Substitutions in a minibinder against a Paenibacillus EFTu/EF1A domain protein

The target is a translation elongation factor EFTu/EF1A C-terminal domain-containing protein from Paenibacillus.

Target sequence: MLLLTASISYENVPFNISVKMRPSIDFGNGFSYSGIITPADKIEMFIMNKWYTVDINMFTVDEEVFGSISEMVKKGCIFKMKAGNNVVGRGRIIDFLFIQ

Starting minibinder: SKKERKRRAYQILFEFFPVPYYDEDEDFPFAYELFPDDEDELFKFLKKRFDKLKKNFSPKTIKHFEEGLREFAEANDFSEEEIKEILDVFKELQ

Co-folded model of the target and the binder:
Amino acid sequence: MLLLTASISYENVPFNISVKMRPSIDFGNGFSYSGIITPADKIEMFIMNKWYTVDINMFTVDEEVFGSISEMVKKGCIFKMKAGNNVVGRGRIIDFLFIQ
Amino acid sequence: SKKERKRRAYQILFEFFPVPYYDEDEDFPFAYELFPDDEDELFKFLKKRFDKLKKNFSPKTIKHFEEGLREFAEANDFSEEEIKEILDVFKELQ
Repeated sequence: MLLLTASISYENVPFNISVKMRPSIDFGNGFSYSGIITPADKIEMFIMNKWYTVDINMFTVDEEVFGSISEMVKKGCIFKMKAGNNVVGRGRIIDFLFIQ
Repeated sequence: SKKERKRRAYQILFEFFPVPYYDEDEDFPFAYELFPDDEDELFKFLKKRFDKLKKNFSPKTIKHFEEGLREFAEANDFSEEEIKEILDVFKELQ
């Protein structure tokens, strides 16, 4: 499992996004991976084009997957948030922990 | 209802599985209401996605998706009945 602390912003969507929404995280390796986003502050909605500190739990990331993305999973690195193939936001890694 | 749990299970599995960057056939709607109504069509999309995952990930990683799927569902506060339906659908894909 991969745990991220990140700063994220939803962009290019016509509406504010529920905190219960489950976008995929794209590190640029040819796949996007599901993540559960938990904001640091207690909110119900993400406002578009505003930055939020969040934790992201990524349950599809085992040793093999992490090996394929580990060069992109570093403090300060940028990732995309996607719904299917549509980019709906971006984030910057603050910290990460890979748990076996 | 059981039918509603099964449809939700399809939707959760589609959200959970890794998405290939260039696969337009797997461009699933961000909003829930854009999800296809036909369960047979949903299963075909899921099966197509899962078959692609089997080509791109080792059997060990595919097995890890099942373990991670339970944790993912628990983190979303699904009931044990809902989790069972999600896992049953995952078994049908294999």

All structures here are computed, and every statement about binding is a prediction from a modelled interface rather than a measurement.

The first round is Y21Q/F50L. The binder's loop residue Tyr21 lies against target Gly30, sharing a backbone hydrogen bond, while Phe50 in helix 2 makes no steady target contact. This variant is predicted to bind more strongly than the starting design and becomes the running best. Gln21 keeps the backbone bond, hydrogen-bonds to target Ser32 and Lys82, and also rests against Asp26 and Phe31. A flexible amide plausibly suits this polar patch, though Leu50, still without steady contact, could contribute indirectly.

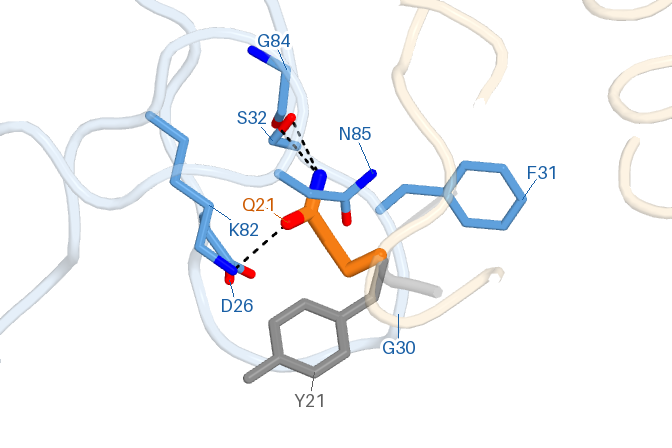
Y21Q near target Asp26, Gly30, Phe31, Ser32 and Lys82, with the old side chain gray, the new one orange and target residues blue. Each close-up shows one of several predicted models, with close polar atoms joined by dashes; the text goes by what most predictions agree on, which may be fewer bonds.

Next comes P18V/D23Q, in the same binder loop. Pro18 sits against target Phe31, Tyr33 and Thr60, and Asp23 only grazes target Asn85. The variant is predicted to associate far less readily than the running best, and no reliable bound arrangement emerges. Proline is the likelier loss, since its ring both restrains the loop and fits against aromatic side chains.

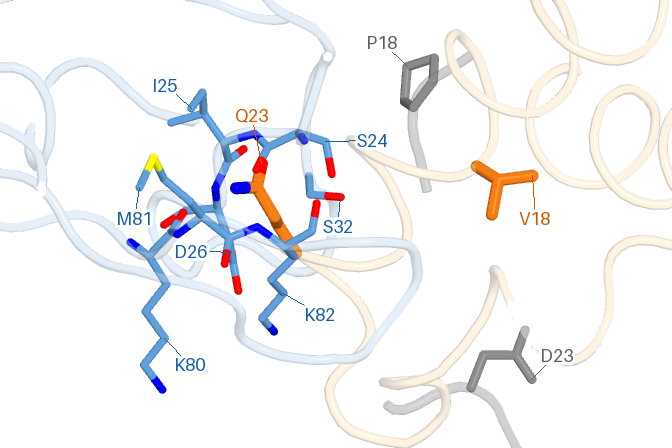
P18V/D23Q superposed on the earlier pose, with target Ser24, Asp26, Ser32 and Lys82.

P18W/E26P replaces that proline again, along with binder Glu26, which brushes target Asn85. The predicted outcome for engagement of the target is a large loss, with no dependable placement of the binder. Tryptophan may be too bulky for the site, or the new proline may bend the loop unfavorably.

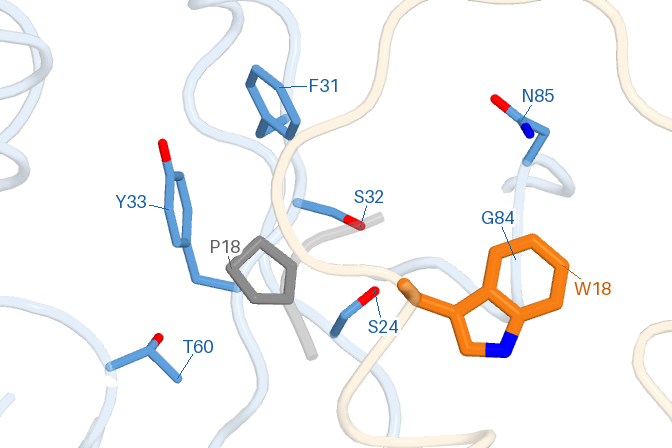
P18W laid onto the earlier pose, with target Phe31, Ser32, Tyr33 and Thr60.

In F28N/L53V, the binder's loop residue Phe28 has only glancing contact with target Gly84, and Leu53 in helix 2 leans on target Phe31. These substitutions badly hurt predicted binding, leaving the complex uncertain. Both remove hydrophobic bulk, which might uncover Phe31 or loosen the binder's own packing.

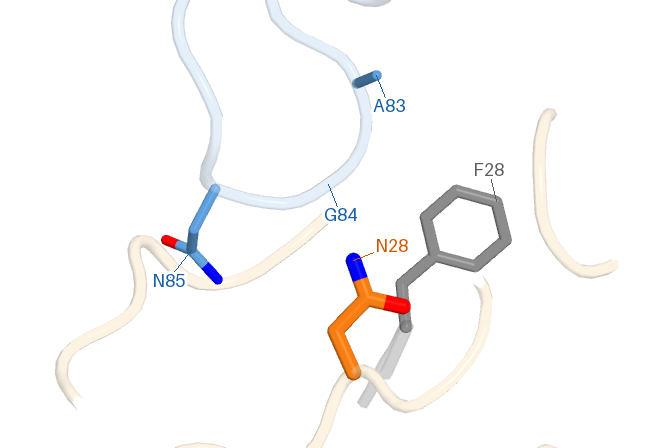
F28N on the earlier pose, beside target Ala83, Gly84 and Asn85.

E15S/L53E changes Glu15 in binder helix 1, which forms a salt bridge with target Arg22, and Leu53, the neighbor of target Phe31. The variant shows much poorer predicted binding and no convincing docked position. It plausibly pays twice, withdrawing an acid from an arginine and putting a charge against an aromatic ring.

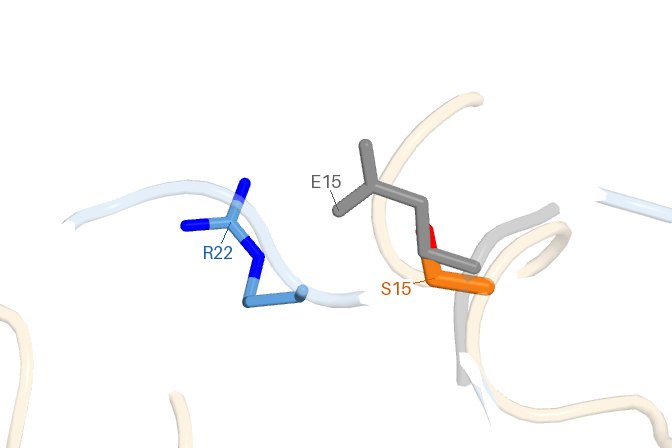
E15S superposed on the earlier pose, with target Arg22.

V19T/P20I returns to the binder loop. Val19 pairs its backbone with target Ser32 and touches Gly84, while Pro20 rests on target Phe31 and hydrogen-bonds through its backbone to Asn85. Predicted binding trails that of the running best by a wide margin, and the pose is unreliable. Main-chain bonds need precise geometry, which these side chains may no longer support.

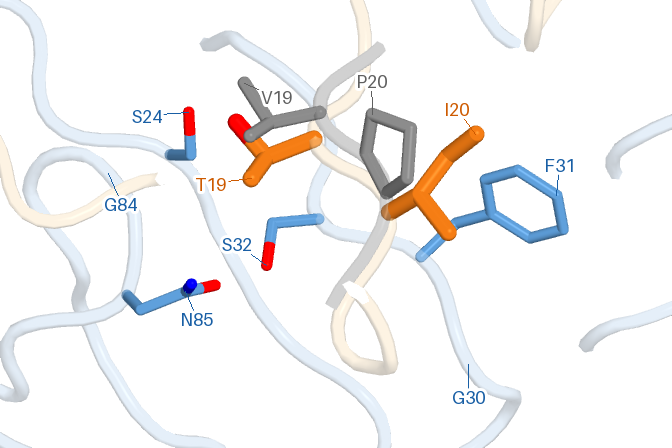
V19T/P20I with target Phe31, Ser32, Gly84 and Asn85.

P20E/E71A takes the same Pro20 together with Glu71 in binder helix 3, which lies against target Phe59. This binder is predicted to bind more weakly than the running best. Glu20 still meets Phe31 and Ala71 still meets Phe59, but the backbone bond to Asn85 is gone. That would fit a role for proline in shaping the loop, though the trimmed residue 71 may share the blame.

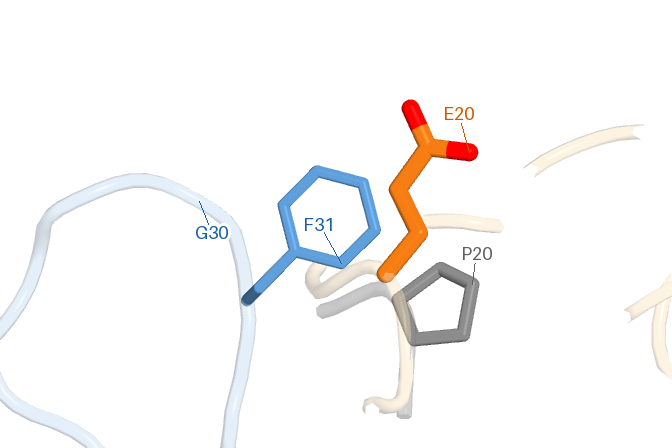
P20E beside target Gly30 and Phe31.

P18I/F65D alters binder Pro18, in its niche among target Phe31, Tyr33 and Thr60, and Phe65 in helix 3, which also covers Thr60. In the model this variant associates much less readily and finds no trustworthy position. A carboxylate is probably a poor replacement for a partly buried ring. Every replacement of Pro18 so far has fared badly, but always alongside another substitution.

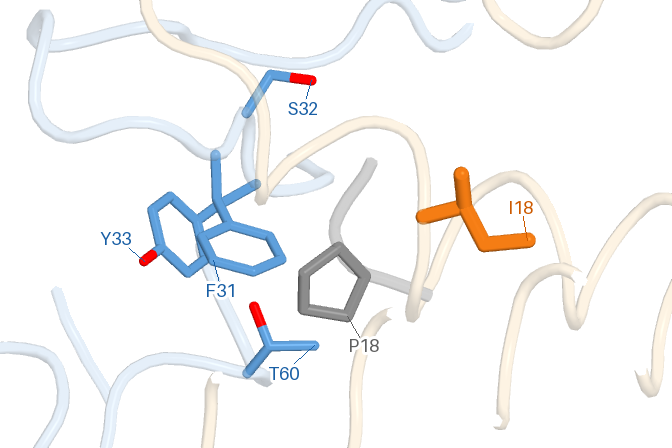
P18I laid onto the earlier pose, with target Phe31, Tyr33 and Thr60.

In S58K/F72M, the binder's Ser58, just before helix 3, holds target Glu64 through backbone and side-chain hydrogen bonds. Binder Phe72 spans target Arg22, Ile36 and Phe59. The computed effect on engagement is a heavy loss, with the binding mode unresolved. Lysine complements the glutamate's charge but probably cannot reproduce serine's short-range geometry, and methionine lacks the flat face of Phe72.

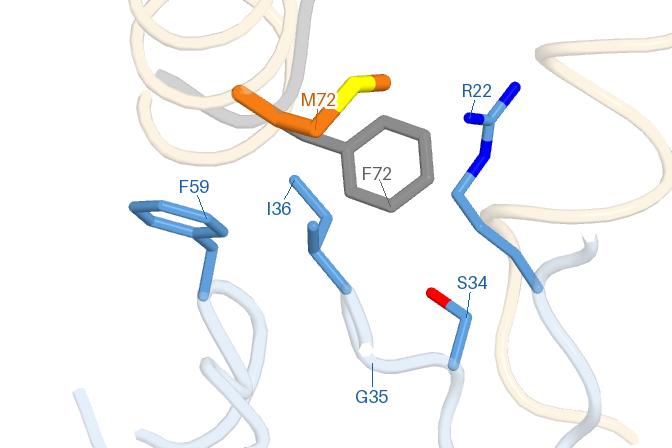
F72M with target Arg22, Ser34, Ile36 and Phe59.

Q21Y/D23E restores the binder's original tyrosine in place of Gln21, with its hydrogen bonds to target Gly30, Ser32 and Lys82, and lengthens Asp23 at the fringe of target Asn85. The pair neither clearly helps nor hurts predicted binding, and the running best stays. Tyr21 keeps the Gly30 backbone bond and hydrogen-bonds to target Asp26, while Glu23 has no steady contact. Position 21 seems to have alternative polar partners, which cautions against crediting glutamine alone for the first round.

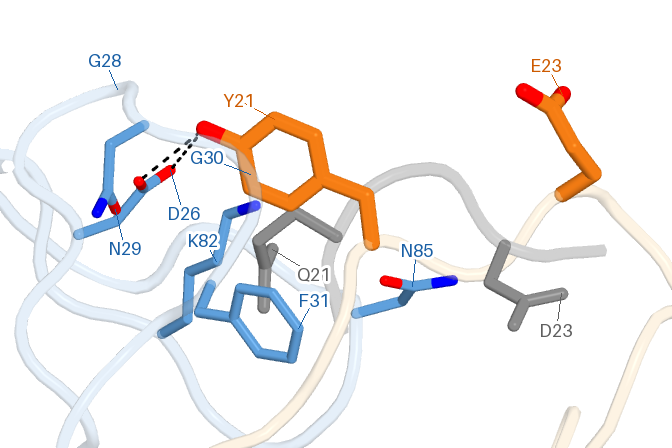
Q21Y/D23E with target Asp26, Gly30, Phe31, Lys82 and Asn85.

F28M/A75G changes binder Phe28, at the edge of target Gly84, and Ala75 in helix 3, which touches target Phe59. The variant shows far poorer computed binding, without a credible pose. Glycine removes the contacting methyl and tends to weaken helices. The slight target contact of Phe28 explains little, so any role it has may be within the binder.

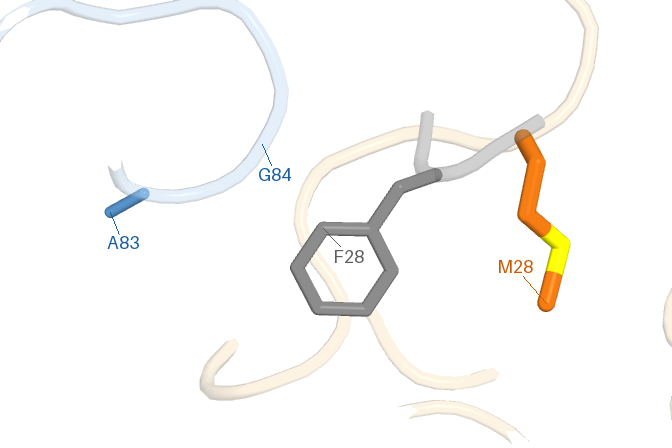
F28M beside target Ala83 and Gly84.

R8K/T61N involves binder Arg8, which sits near the like charge of target Arg22, and Thr61 in helix 3, which hydrogen-bonds to target Asp62 and Glu64. Predicted binding falls far behind that of the running best, and the binder's placement is doubtful. Lysine leaves the repulsion in place, while asparagine may fail to put a donor where the threonine hydroxyl meets the acids.

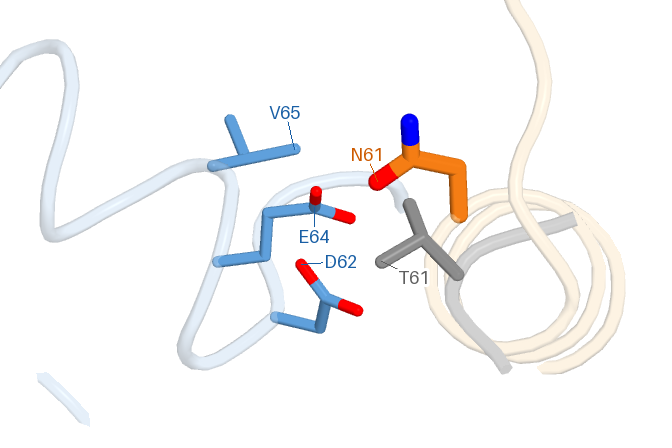
T61N on the earlier pose, with target Asp62, Glu64 and Val65.

V19Q/S58R replaces binder Val19, backbone-paired with target Ser32, and Ser58, the partner of target Glu64. This binder is expected to bind far more weakly, and no well-defined complex results. Again a long cation shows no sign of standing in for serine, although losing valine's preference for an extended backbone could matter as much.

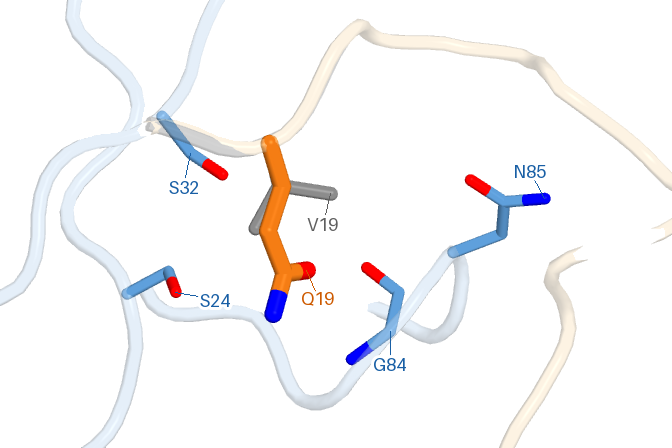
V19Q with target Ser24, Ser32, Gly84 and Asn85.

In Y22M/A75L, binder Tyr22 makes a backbone hydrogen bond to target Asn85, and Ala75 abuts target Phe59. The variant is predicted to associate less readily than the running best. Leu75 reaches target Ile36 as well as Phe59, but Met22 merely rests against Asn85. The neighboring Gln21 also loses its bond to Ser32 and its packing on Phe31 and Lys82, suggesting a loop shift that outweighs the added hydrophobic contact.

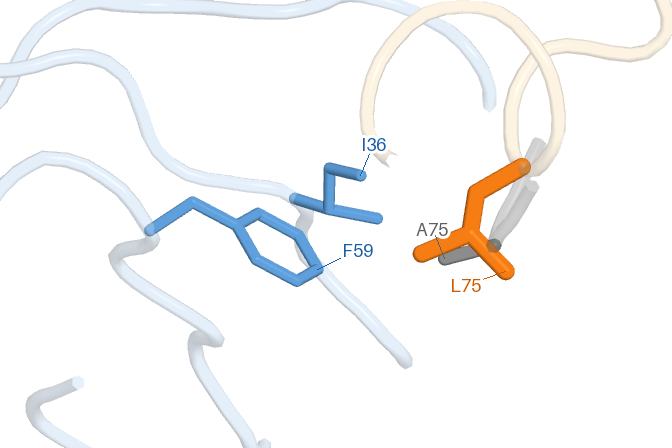
A75L with target Ile36 and Phe59.

E15S/N76W removes the binder's salt bridge from Glu15 to target Arg22 and enlarges binder Asn76, which touches target Ile36. The modelled outcome for engagement is a large loss. Ser15 scarcely reaches Arg22 or Ser34, while Trp76 lies against Arg22 and Ile36. Binder Phe16 gains contact with target Phe59, but Ala75 leaves it and Pro18 leaves Thr60. The indole may be displacing its neighbors, and serine leaves the arginine without its acid.

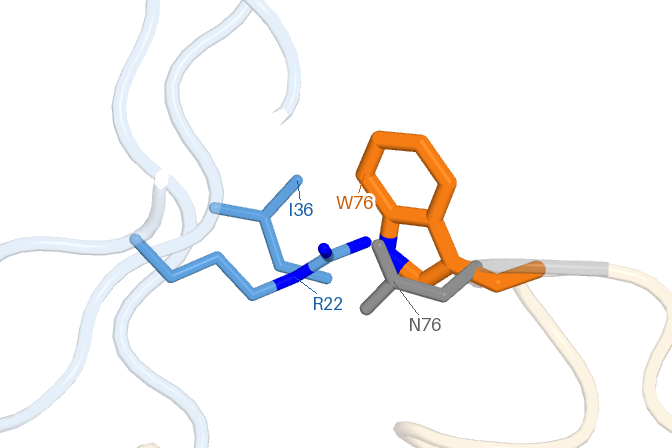
N76W with target Arg22 and Ile36.

P20L/F57M changes two binder residues that bear on target Phe31: Pro20, which also bonds to Asn85, and Phe57, which also touches Val65. The pair severely hurts predicted binding, and the pose becomes uncertain. Both replacements are hydrophobic, so the rigid shape of the original rings probably matters more than hydrophobicity alone.

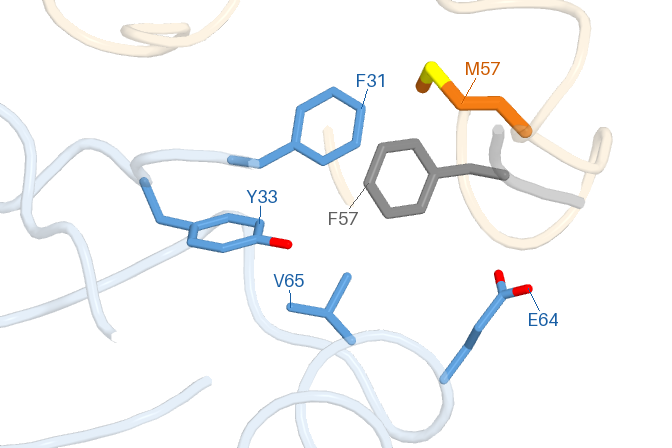
F57M superposed on the earlier pose, with target Phe31, Tyr33, Glu64 and Val65.

Y22F/F65M modifies binder Tyr22, with its backbone bond to target Asn85, and Phe65, which covers target Thr60. The variant shows essentially unchanged predicted binding and is not carried forward. Phe22 keeps the bond and Met65 keeps the packing. The tyrosine hydroxyl therefore looks dispensable, and position 65 appears to accept another sizable nonpolar side chain.

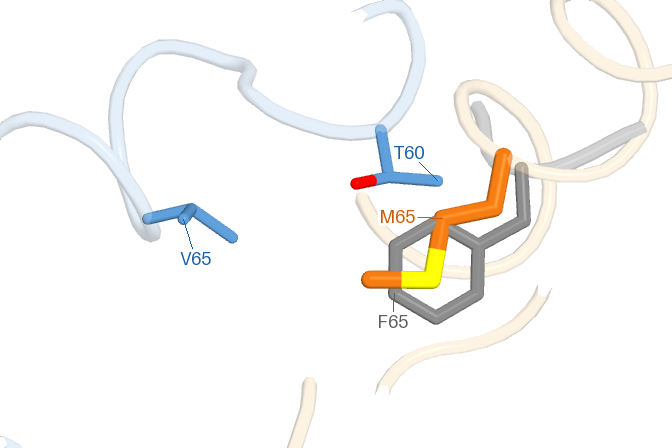
F65M beside target Thr60 and Val65.

L53F/F72Y enlarges binder Leu53, against target Phe31, and adds a hydroxyl to binder Phe72, against target Arg22, Ile36 and Phe59. Computed binding lags far behind that of the running best, with no secure docking. Either site may be too snug for extra atoms, and a buried hydroxyl would be costly without a partner.

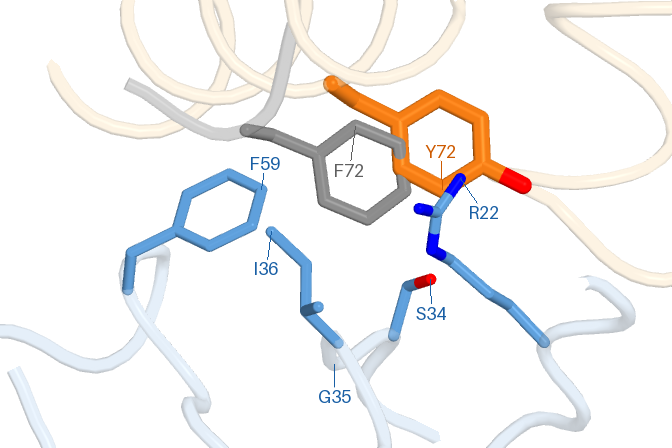
F72Y with target Arg22, Ser34, Ile36 and Phe59.

E15D/F65W shortens the binder's acid salt-bridged to target Arg22 and enlarges its ring on target Thr60. This variant is predicted to bind more strongly and becomes the running best. Trp65 keeps the packing and hydrogen-bonds to the Thr60 backbone, while Asp15 touches Arg22 without the salt bridge. Binder Phe57 gains target Tyr33, Ala75 moves from target Phe59 to Ile36, and His64 loses its Phe59 backbone bond and Thr60 contact. The indole NH, a donor phenylalanine lacks, is a plausible source of the gain, but neither substitution is tested alone.

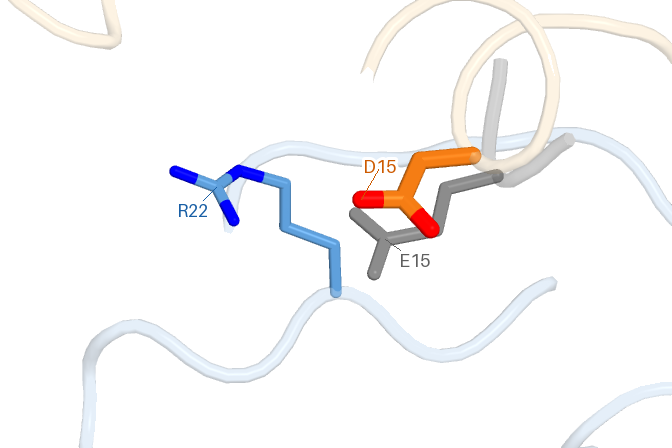
E15D beside target Arg22.

The overall best is thus E15D/Y21Q/F50L/F65W, which has a confidently modelled interface and is predicted to bind far better than the starting design.

Final minibinder: SKKERKRRAYQILFDFFPVPQYDEDEDFPFAYELFPDDEDELFKFLKKRLDKLKKNFSPKTIKHWEEGLREFAEANDFSEEEIKEILDVFKELQ

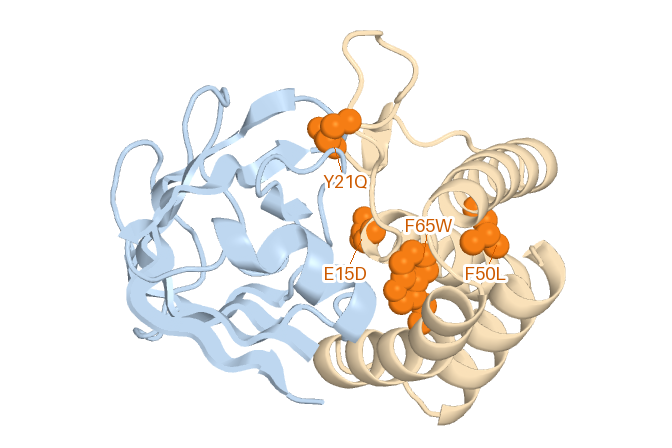
The whole final complex, with the target pale blue, the binder pale orange and the side chains that differ from the start as orange spheres.

The predictions favor a binder that lays a firmly shaped loop along target Gly30 to Ser34, though paired substitutions make each preference an inference. That means keeping binder Pro18, Val19 and Pro20, a side chain able to hydrogen-bond at 21, and probably an aromatic at 22, so that the backbone meets target Gly30, Ser32 and Asn85. Target Phe31 appears to want close nonpolar cover from those prolines and from binder Leu53 and Phe57.

Along helix 3, the models favor small hydroxyl side chains at binder 58 and 61 for target Asp62 and Glu64. Position 65 suits a large, mostly nonpolar residue over target Thr60, with tryptophan adding a hydrogen bond. Binder Phe72, with compact Ala75 and Asn76 nearby, fits the patch formed by target Arg22, Ile36 and Phe59. An acid at binder 15 is favored near Arg22, even without a salt bridge.

The changes the predictions argue against are replacing the loop prolines, putting charges at binder 53 or 65, and using long cations at 58 simply because the target is acidic there. Even conservative changes at Leu53, Phe57 and Phe72, or at the peripheral Phe28, occur only in variants with much weaker predicted binding.